The target is a DUF3052 domain-containing protein from a Vulcanimicrobiota bacterium.

Target sequence: MKRGFRVAVIGGPRDFRRVLGALPSSARLTSRLTTAMAMIIAFAPRASALERSFARWKRALAMNGSLWICWPKRTSANASDIDENAVRRCALAHGLVDVKVCAIDATWSGLKCVYRLADRT

Starting nanobody (VHH), numbered sequentially along the chain: QVQLQESGGGLVQPGGSLRLSCAASGSISSILLMGWYRQVPGKERELVATILFDGSTYFADSARGRFTISRGNAKNTVYLQMNNLKPEDTAVYYCWSARLFGGGPNTWGQGTQVTVSS

Co-folded model of the target and the binder:
Amino acid sequence: MKRGFRVAVIGGPRDFRRVLGALPSSARLTSRLTTAMAMIIAFAPRASALERSFARWKRALAMNGSLWICWPKRTSANASDIDENAVRRCALAHGLVDVKVCAIDATWSGLKCVYRLADRT
Amino acid sequence: QVQLQESGGGLVQPGGSLRLSCAASGSISSILLMGWYRQVPGKERELVATILFDGSTYFADSARGRFTISRGNAKNTVYLQMNNLKPEDTAVYYCWSARLFGGGPNTWGQGTQVTVSS
């Protein structure tokens, strides 16, 4: 079965979900996880949310796909008990590896996680 | 508020090449995706190519292998290089962007006509 370009944005801001719903029907950007996602952009507002959800995100990710985990910057109004080290530790514990960190915007930071090359079939 | 301005469309022979440009201005720091859709009259706009904030790219099957998408050094301009153009590529090409935060709908450019004809 042919796999297309599919990007999921999970737990993002409410306005972004409305924008997703307004995209043309040919767009492959969604707020729902399916299978073999090329990219998942997942927002984790707290460490507990990250830990509860990580396995589900990993299961939905294509072997050559990217999981971006986003958490609130320490200076944002949404700051919580989650930070880069917590996100990295969770990813490594679940068998992914981090490859890039960056600011997503003024509020959110992101860590890009991928399957280890040895684990890709 | 993001504004998009396209350029580079025109008439080209089959097998030829064109490079489309899209310049974004305004509140560009929250842009998650930029890319290109195209529309043939009477049909829905269809995805052609997308570039994400991290530089990852994705293509529709009809464009894969013939088209490339890239971002300028300042990350506020996106280019679509179209090679080996076919009559089926004739359409209005729209730049679009999707923002991560700040609300509001996707932003569309006004479109640039690409015509592939002998």
């Amino acid at each position: 079965m042919k796999r297309g370009f599919r990007v999921a944005v999970i737990g993002g801001p409410r306005d972004f979900r409305r924008v997703l719903g307004a995209l043309p029907s040919s767009a492959r950007l969604t707020s729902r996880l399916t299978t073999a996602m090329a990219m998942i952009i997942a927002f984790a507002p707290r460490a507990s949310a990250l830990e509860r959800s990580f396995a589900r995100w990993k299961r939905a990710l294509a072997m050559n796909g990217s999981l971006w985990i986003c958490w609130p910057k320490r200076t944002s109004a949404n700051a919580s008990d989650i930070d880069e080290n917590a996100v990295r530790r969770c990813a490594l514990a679940h068998g992914l590896v981090d490859v890039k960190v960056c600011a997503i915007d003024a509020t959110w930071s992101g860590l890009k996680c991928v399957y280890r090359l040895a684990d890709r079939t | 508020q993001v504004q998009l301005q396209e350029s580079g469309g025109g008439l080209v022979q089959p097998g030829g090449s064109l490079r489309l440009s899209c310049a974004a201005s305004g509140s560009i720091s929250s842009i998650l995706l930029m890319g290109w859709y195209r529309q043939v009259p009477g049909k829905e706009r269809e995805l052609v190519a997308t570039i994400l904030f991290d530089g990852s790219t994705y293509f529709a099957d009809s464009a894969r292998g013939r088209f490339t998408i890239s971002r300028g050094n300042a990350k506020n301009t996106v280019y679509l290089q179209m090679n080996n153009l076919k009559p089926e590529d004739t359409a209005v090409y729209y730049c679009w962007s999707a923002r991560l935060f700040g609300g509001g709908p996707n932003t569309w450019g006004q479109g640039t006509q690409v015509t592939v004809s002998s």

None of these binders has been made or assayed, so all structures and binding effects are computed predictions.

## Variant 1: W96Y and R99F

The model suggests that W96Y with R99F leaves affinity lower than in the reference, the best design so far, which here is the starting nanobody. In the binder's CDR3, Trp96 packs against target Leu23, while Arg99 only grazes target Phe16. The variant has no reliable binding pose, so its contacts are unknown. A smaller ring may cover Leu23 less well, but either substitution could be responsible.

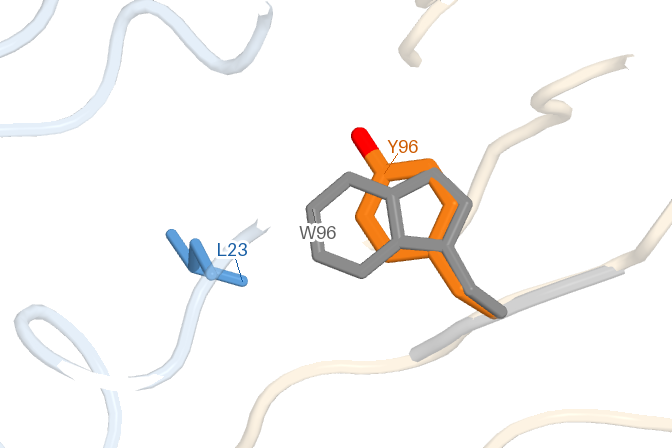
W96Y overlaid on the reference pose near target Leu23, with the old side chain gray, the new one orange and the target blue. Throughout, dashed lines are the polar contacts of just the one model drawn; some don't hold up in repeat predictions, and the text doesn't count them.

## Variant 2: N106D

With N106D, the binder appears in the model to bind less tightly. Asn106 in CDR3 lies against target Val19 and Leu23. The variant cannot be placed with confidence, but aspartate is nearly the same size as asparagine, so the likely cost is a charge beside nonpolar side chains.

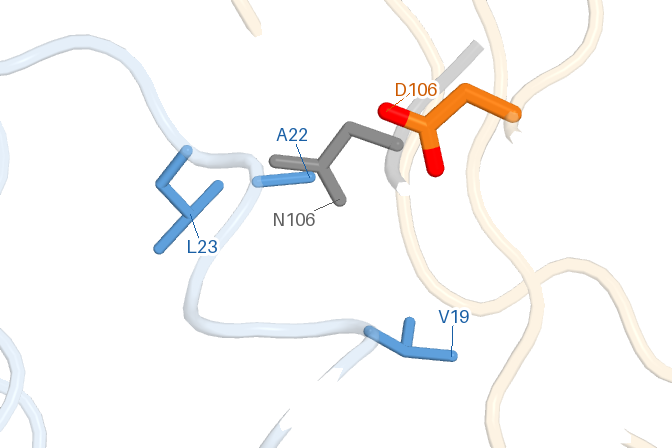
N106D with target Val19, Ala22 and Leu23.

## Variant 3: S56G

Taken on its own, S56G is predicted to disfavor binding. Ser56 in CDR2 only brushes target Met39 and Lys112, and the variant's pose is uncertain. These contacts do not explain the loss, although glycine might loosen the loop.

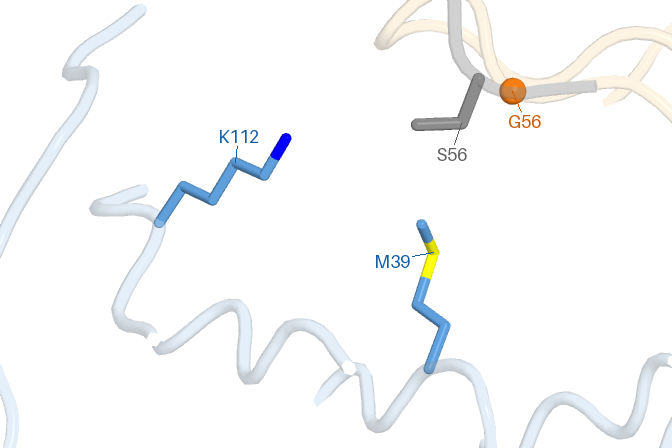
S56G beside target Met39 and Lys112.

## Variant 4: D54S and Y58S

D54S with Y58S weakens predicted binding. In CDR2, Asp54 packs against and hydrogen-bonds to target Trp68 and forms a salt bridge with target Lys112, while Tyr58 rests on target Phe5. No dependable pose emerges for the variant. Serine supplies neither a charge nor a ring, and either loss could matter.

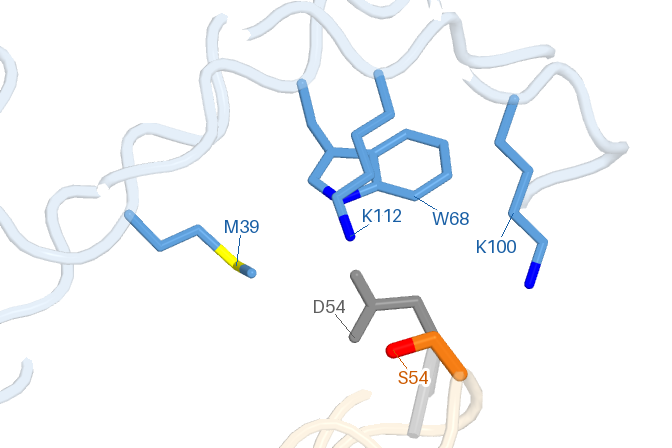
D54S overlaid on the reference pose, with target Met39, Trp68, Lys100 and Lys112.

## Variant 5: D54I and G103T

Applied to the reference, D54I with G103T disfavors binding in the model and leaves the pose unresolved. Isoleucine cannot reproduce the polar bonds from binder Asp54 to target Trp68 and Lys112. Gly103 in CDR3 scarcely reaches target Asp15, but threonine there could also contribute by altering the loop.

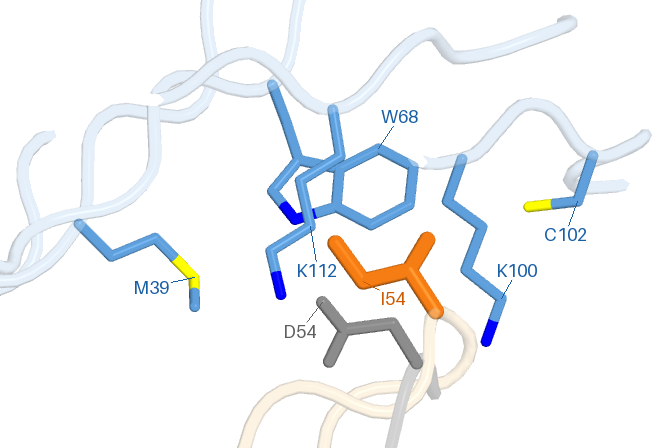
D54I among target Trp68, Lys100, Cys102 and Lys112.

## Variant 6: F53L

The model suggests that F53L leaves affinity lower than before. Phe53 in CDR2 packs against target Trp68 and Ile104, whereas the leucine variant has no trustworthy placement. Because leucine is also nonpolar, the result suggests that this site needs the size or flat face of the ring.

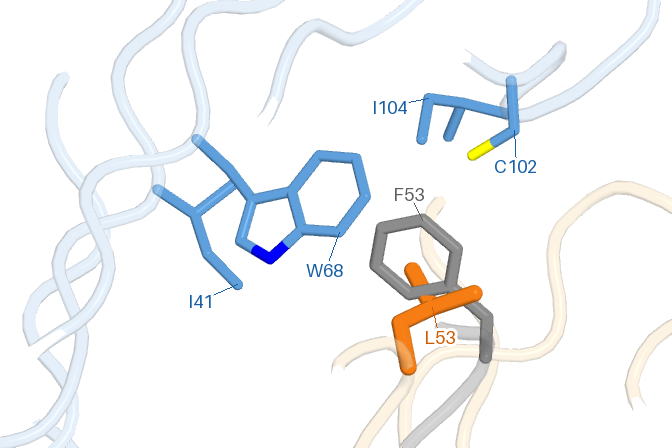
F53L with target Ile41, Trp68, Cys102 and Ile104.

## Variant 7: D54H and P105M

With D54H and P105M, the binder is predicted to bind less tightly. Histidine removes the negative charge that binder Asp54 offers target Lys112. Methionine replaces a rigid CDR3 proline in marginal contact with target Val19. The new contacts cannot be established, and the cost may lie in charge, loop shape or both.

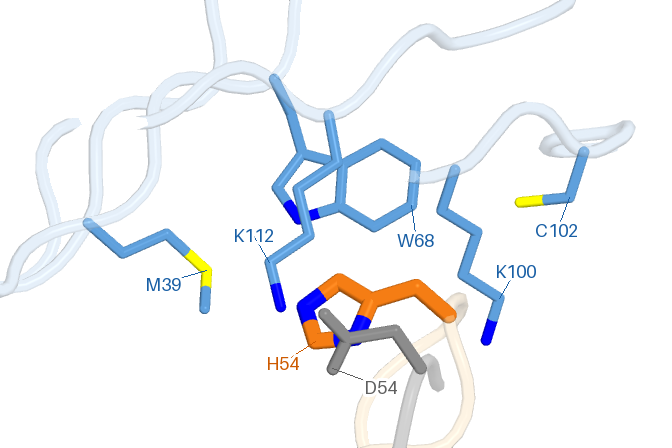
D54H near target Trp68, Lys100, Cys102 and Lys112.

## Variant 8: F53D

On its own, F53D appears to disfavor modelled binding. It replaces the ring lying against target Trp68 and Ile104 with a short, charged side chain, and no credible pose results. As with F53L, lost aromatic packing is a plausible cause.

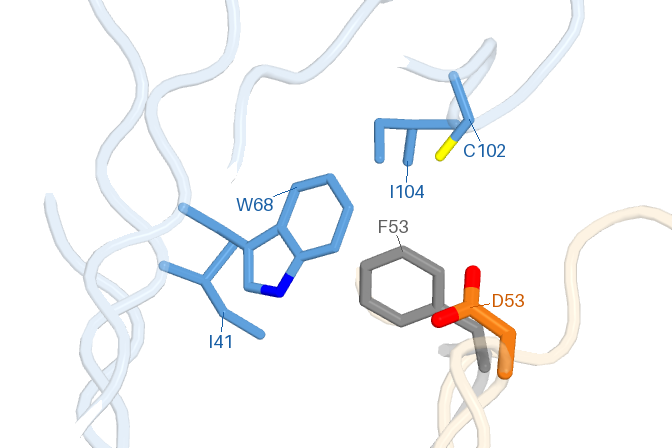
F53D overlaid on the reference pose, with target Ile41, Trp68, Cys102 and Ile104.

## Variant 9: Y58K and N106H

Y58K with N106H weakens computed binding. Lysine removes the CDR2 ring that meets target Phe5, and histidine adds bulk where binder Asn106 meets target Val19 and Leu23. Either could spoil the fit, but the variant's pose is too uncertain to show how.

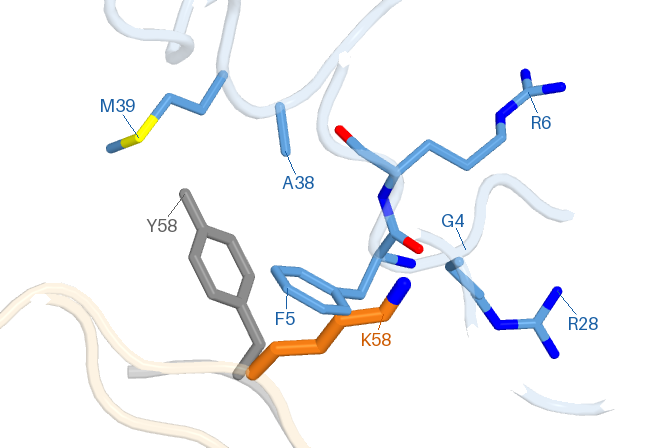
Y58K overlaid on the reference pose, with target residues including Phe5, Arg6, Arg28 and Met39.

## Variant 10: T50V and F53I

Applied to the reference, still the starting nanobody, T50V with F53I is predicted to disfavor binding. In CDR2, Thr50 contacts target Phe5 and loses its hydroxyl, while Phe53 loses the ring that contacts target Trp68 and Ile104. The variant does not settle into a clear pose. The result fits an aromatic preference at binder position 53, though T50V may contribute.

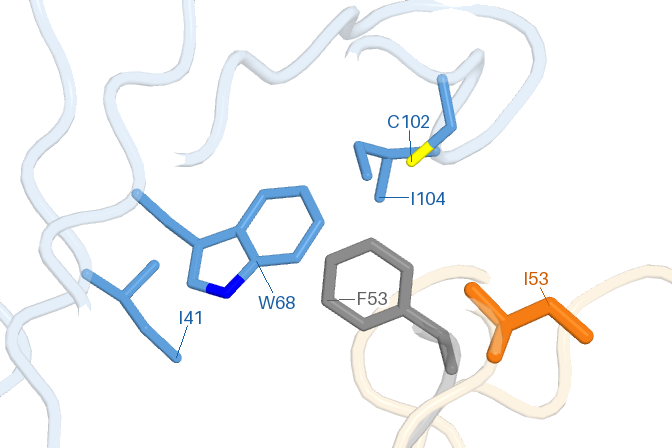
F53I beside target Ile41, Trp68, Cys102 and Ile104.

## Variant 11: A98V and F101V

The model suggests that A98V with F101V leaves affinity far higher than before, and this variant becomes the reference. In CDR3, Ala98 has no persistent target contact, whereas Val98 reaches target Leu29. Binder Phe101 lies against target Pro13, Asp105 and Trp108, while Val101 packs against target Pro13 and Phe43. Adding bulk at one position and trimming it at the other may seat the loop better on this nonpolar surface, although the separate contributions are unknown.

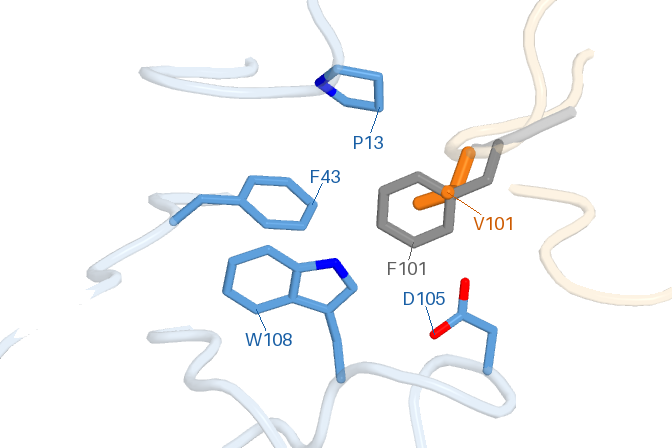
F101V with target Pro13, Phe43, Asp105 and Trp108.

## Variant 12: S30D and V101F

With S30D and V101F, the binder appears in the model to bind far less tightly. In the reference, Ser30 in CDR1 sits against target Asp105, and binder Val101 against target Pro13 and Phe43. The variant has no reliable pose. The new aspartate may repel Asp105, and the restored phenylalanine may crowd CDR3, but the pairing isolates neither effect.

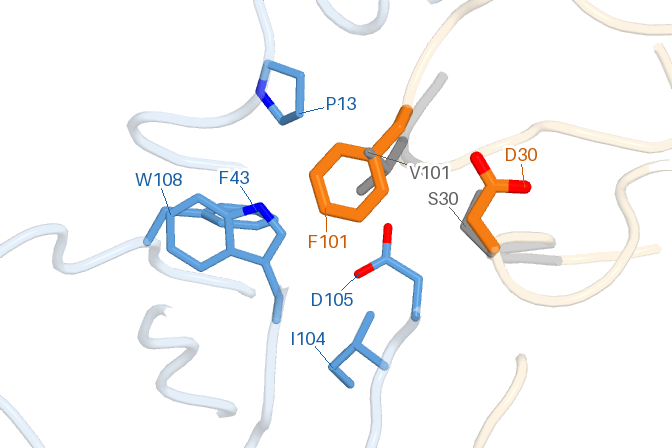
V101F and S30D with target Pro13, Phe43, Ile104, Asp105 and Trp108.

## Variant 13: D54Y and G103M

Taken together, D54Y and G103M are predicted to disfavor binding strongly. Tyrosine cannot keep the salt bridge from binder Asp54 to target Lys112 and may be too large beside target Trp68. Methionine adds bulk where binder Gly103 only skims target Asp15 and Val19. The new contacts are undetermined, but loss of the negative charge is common to every Asp54 replacement.

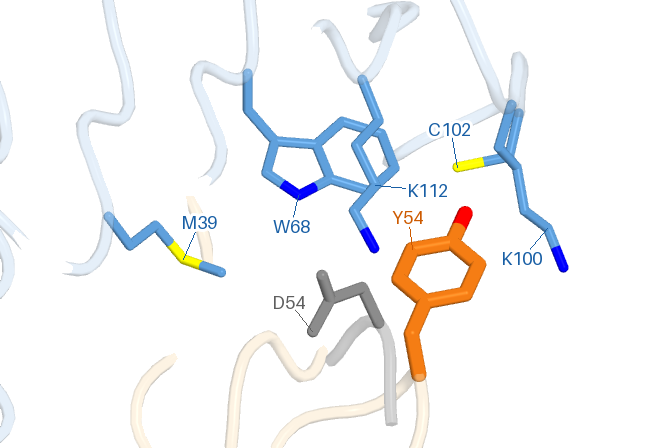
D54Y among target Met39, Trp68, Lys100 and Lys112.

## Variant 14: S30G

S30G improves predicted binding and is carried forward. Ser30 in CDR1 packs against target Asp105, whereas Gly30 makes only light contact with target Ile104 and Asp105. Elsewhere, binder Leu47 gains packing against target Ser26, and binder Leu52 against target Val7. Removing the side chain may let the backbone adjust and the whole binder settle more favorably.

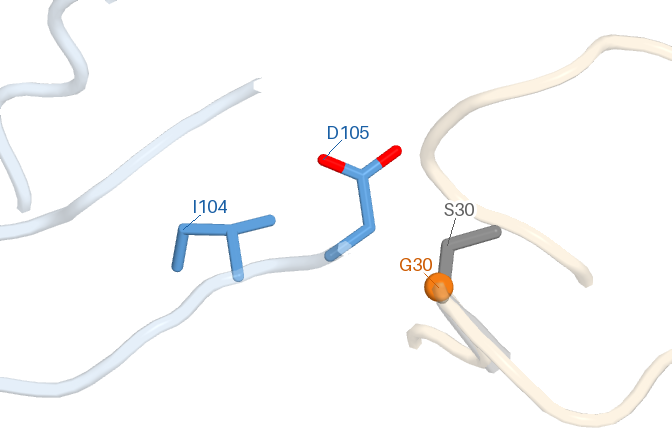
S30G next to target Ile104 and Asp105.

## Variant 15: L33I and L100F

Applied to the reference, L33I with L100F disfavors modelled binding. In CDR1, Leu33 packs against target Leu29, which Ile33 hardly reaches. In CDR3, Phe100 keeps the leucine's contacts with target Ile41 and Phe43 but exchanges target Val9 for Ile104. Binder Trp96 gains target Leu23, while binder Val101 loses target Trp108. Both substitutions remain nonpolar, so a poorer match in shape is the likely cause.

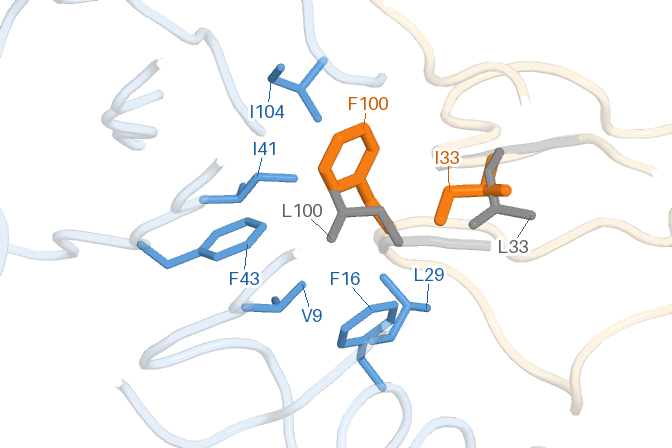
L100F and L33I with target Val9, Phe16, Leu29, Ile41, Phe43 and Ile104.

## Variant 16: L52D

The model suggests that L52D leaves affinity far lower than before. Leu52 in CDR2 covers target Phe5, Val7 and Met39, of which Asp52 retains only Met39. The pose shifts: binder Leu32 loses target Leu29, binder Phe53 loses target Ile41, and binder Tyr37 loses its hydrogen bond to target Ser26. New packing against target Leu23, Lys100 and Cys102 does not compensate. The nonpolar patch probably tolerates a carboxylate poorly, since the group must shed water without gaining a polar partner.

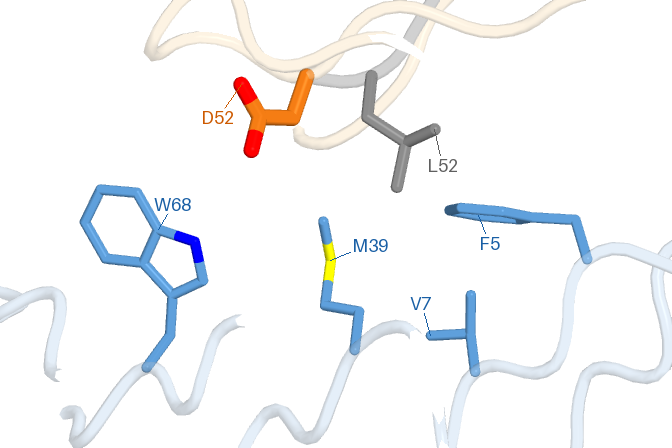
L52D with target Phe5, Val7, Met39 and Trp68.

## Variant 17: S56T and G103P

With S56T and G103P, the binder is predicted to bind more tightly, and both enter the reference. In CDR2, Ser56 only grazes target Phe5 and Met39, whereas Thr56 packs against Phe5. In CDR3, Pro103 gives up the glycine's faint contact with target Asp15 and has no stable partner. Binder Tyr37 gains a hydrogen bond to the backbone of target Ala27, and binder Trp96 and Val101 gain target Leu23 and Ile104, respectively. The added methyl group, a stiffer loop or both may account for the improvement.

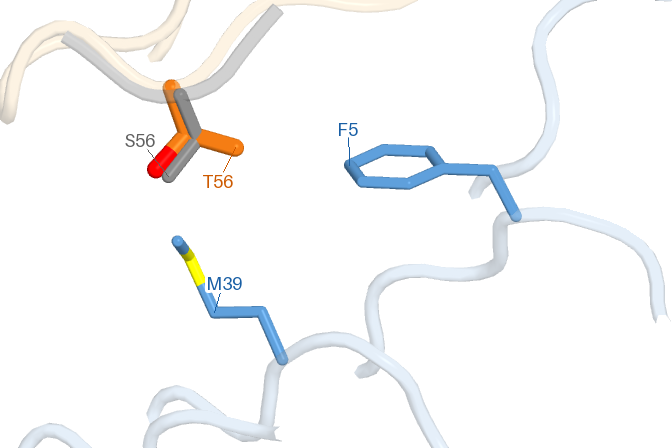
S56T beside target Phe5 and Met39.

## Variant 18: S29T and L32I

Taken together, S29T and L32I appear to disfavor computed binding strongly. In CDR1, Ser29 lightly touches target Ile104, Asp105 and Ala106, whereas Thr29 packs against Asp105. Binder residue 32 switches from target Leu29 to Phe16. CDR3 gains contacts with target Pro13 and Val19, but binder Gly30 loses a backbone hydrogen bond to target Ile104, and binder Tyr58 and Leu100 lose target Arg28 and Val9, respectively. Both new side chains branch close to the backbone, which may distort CDR1.

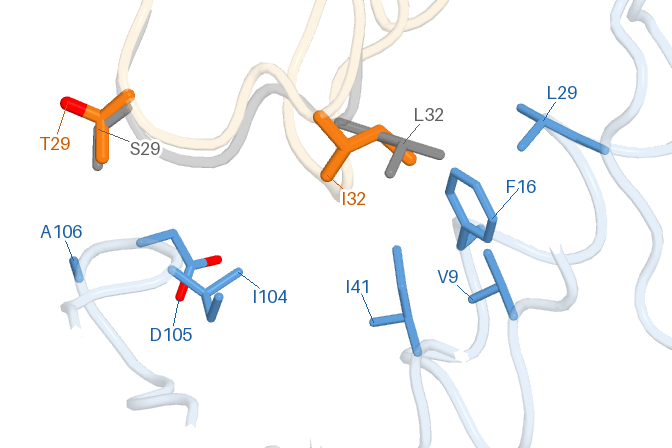
L32I and S29T with target residues including Phe16, Leu29, Ile104 and Asp105.

## Variant 19: P103E

P103E has essentially no effect on predicted binding, and the reference keeps Pro103. Neither residue holds a lasting contact with the target, so this CDR3 position probably faces solvent. Proline itself therefore seems unnecessary for the gain in variant 17, although replacing glycine may still have mattered.

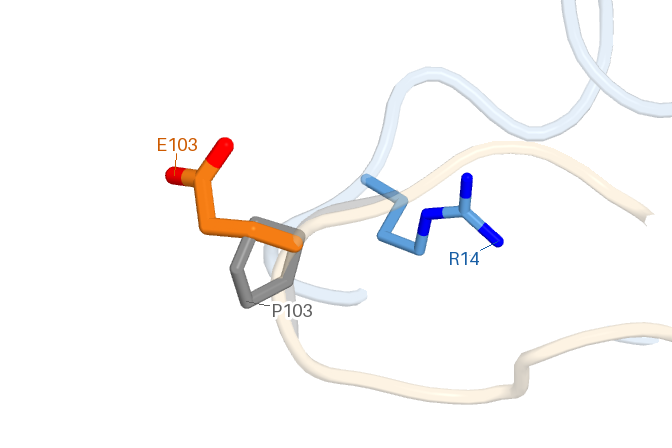
P103E with target Arg14.

## The resulting design and the target's preferences

The best design overall is variant 17, which carries S30G, S56T, A98V, F101V and G103P. It is predicted to bind far better than the starting nanobody, and its interface is modelled with confidence.

Final sequence: QVQLQESGGGLVQPGGSLRLSCAASGSISGILLMGWYRQVPGKERELVATILFDGTTYFADSARGRFTISRGNAKNTVYLQMNNLKPEDTAVYYCWSVRLVGPGPNTWGQGTQVTVSS

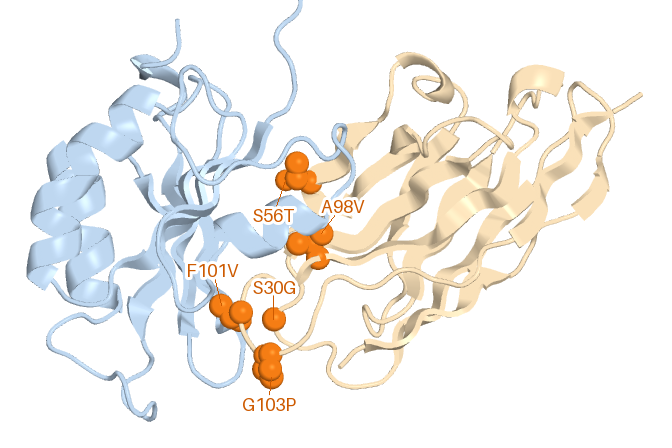
The final complex, with the target pale blue, the binder pale orange and the side chains that differ from the start as orange spheres.

The predictions favor a binder that covers the target's nonpolar surface with closely sized side chains. In CDR3, they favor the pair of Val98, against target Phe16, Leu23 and Leu29, and Val101, against a patch that includes target Pro13, Phe43 and Trp108. Between them, binder Leu100 covers target Val9, Ile41 and Phe43. Binder Trp96 and a neutral Asn106 meet target Leu23, and the backbones of binder Gly102 and Gly104 hydrogen-bond to target Arg14. Binder position 103 accepts either proline or glutamate.

In CDR2, the predictions favor leucine at 52 for target Phe5, Val7 and Met39, an aromatic ring at 53 for target Ile41, Trp68 and Ile104, and Thr56 and Tyr58 around target Phe5. Binder Asp54 appears worth keeping for its bonds to target Trp68 and Lys112, although it is only ever replaced alongside another substitution. In CDR1, they favor Gly30, whose backbone pairs with that of target Ile104, and leucines at 32 and 33 against target Leu29.

The clearest changes to avoid in the binder are aspartate at 52, 53 or 106, loss of the ring at 53, and glycine at 56. On the weaker evidence of paired substitutions, the predictions also argue against aspartate at 30, phenylalanine at 100 or 101, and side chains that branch near the backbone at 29, 32 or 33.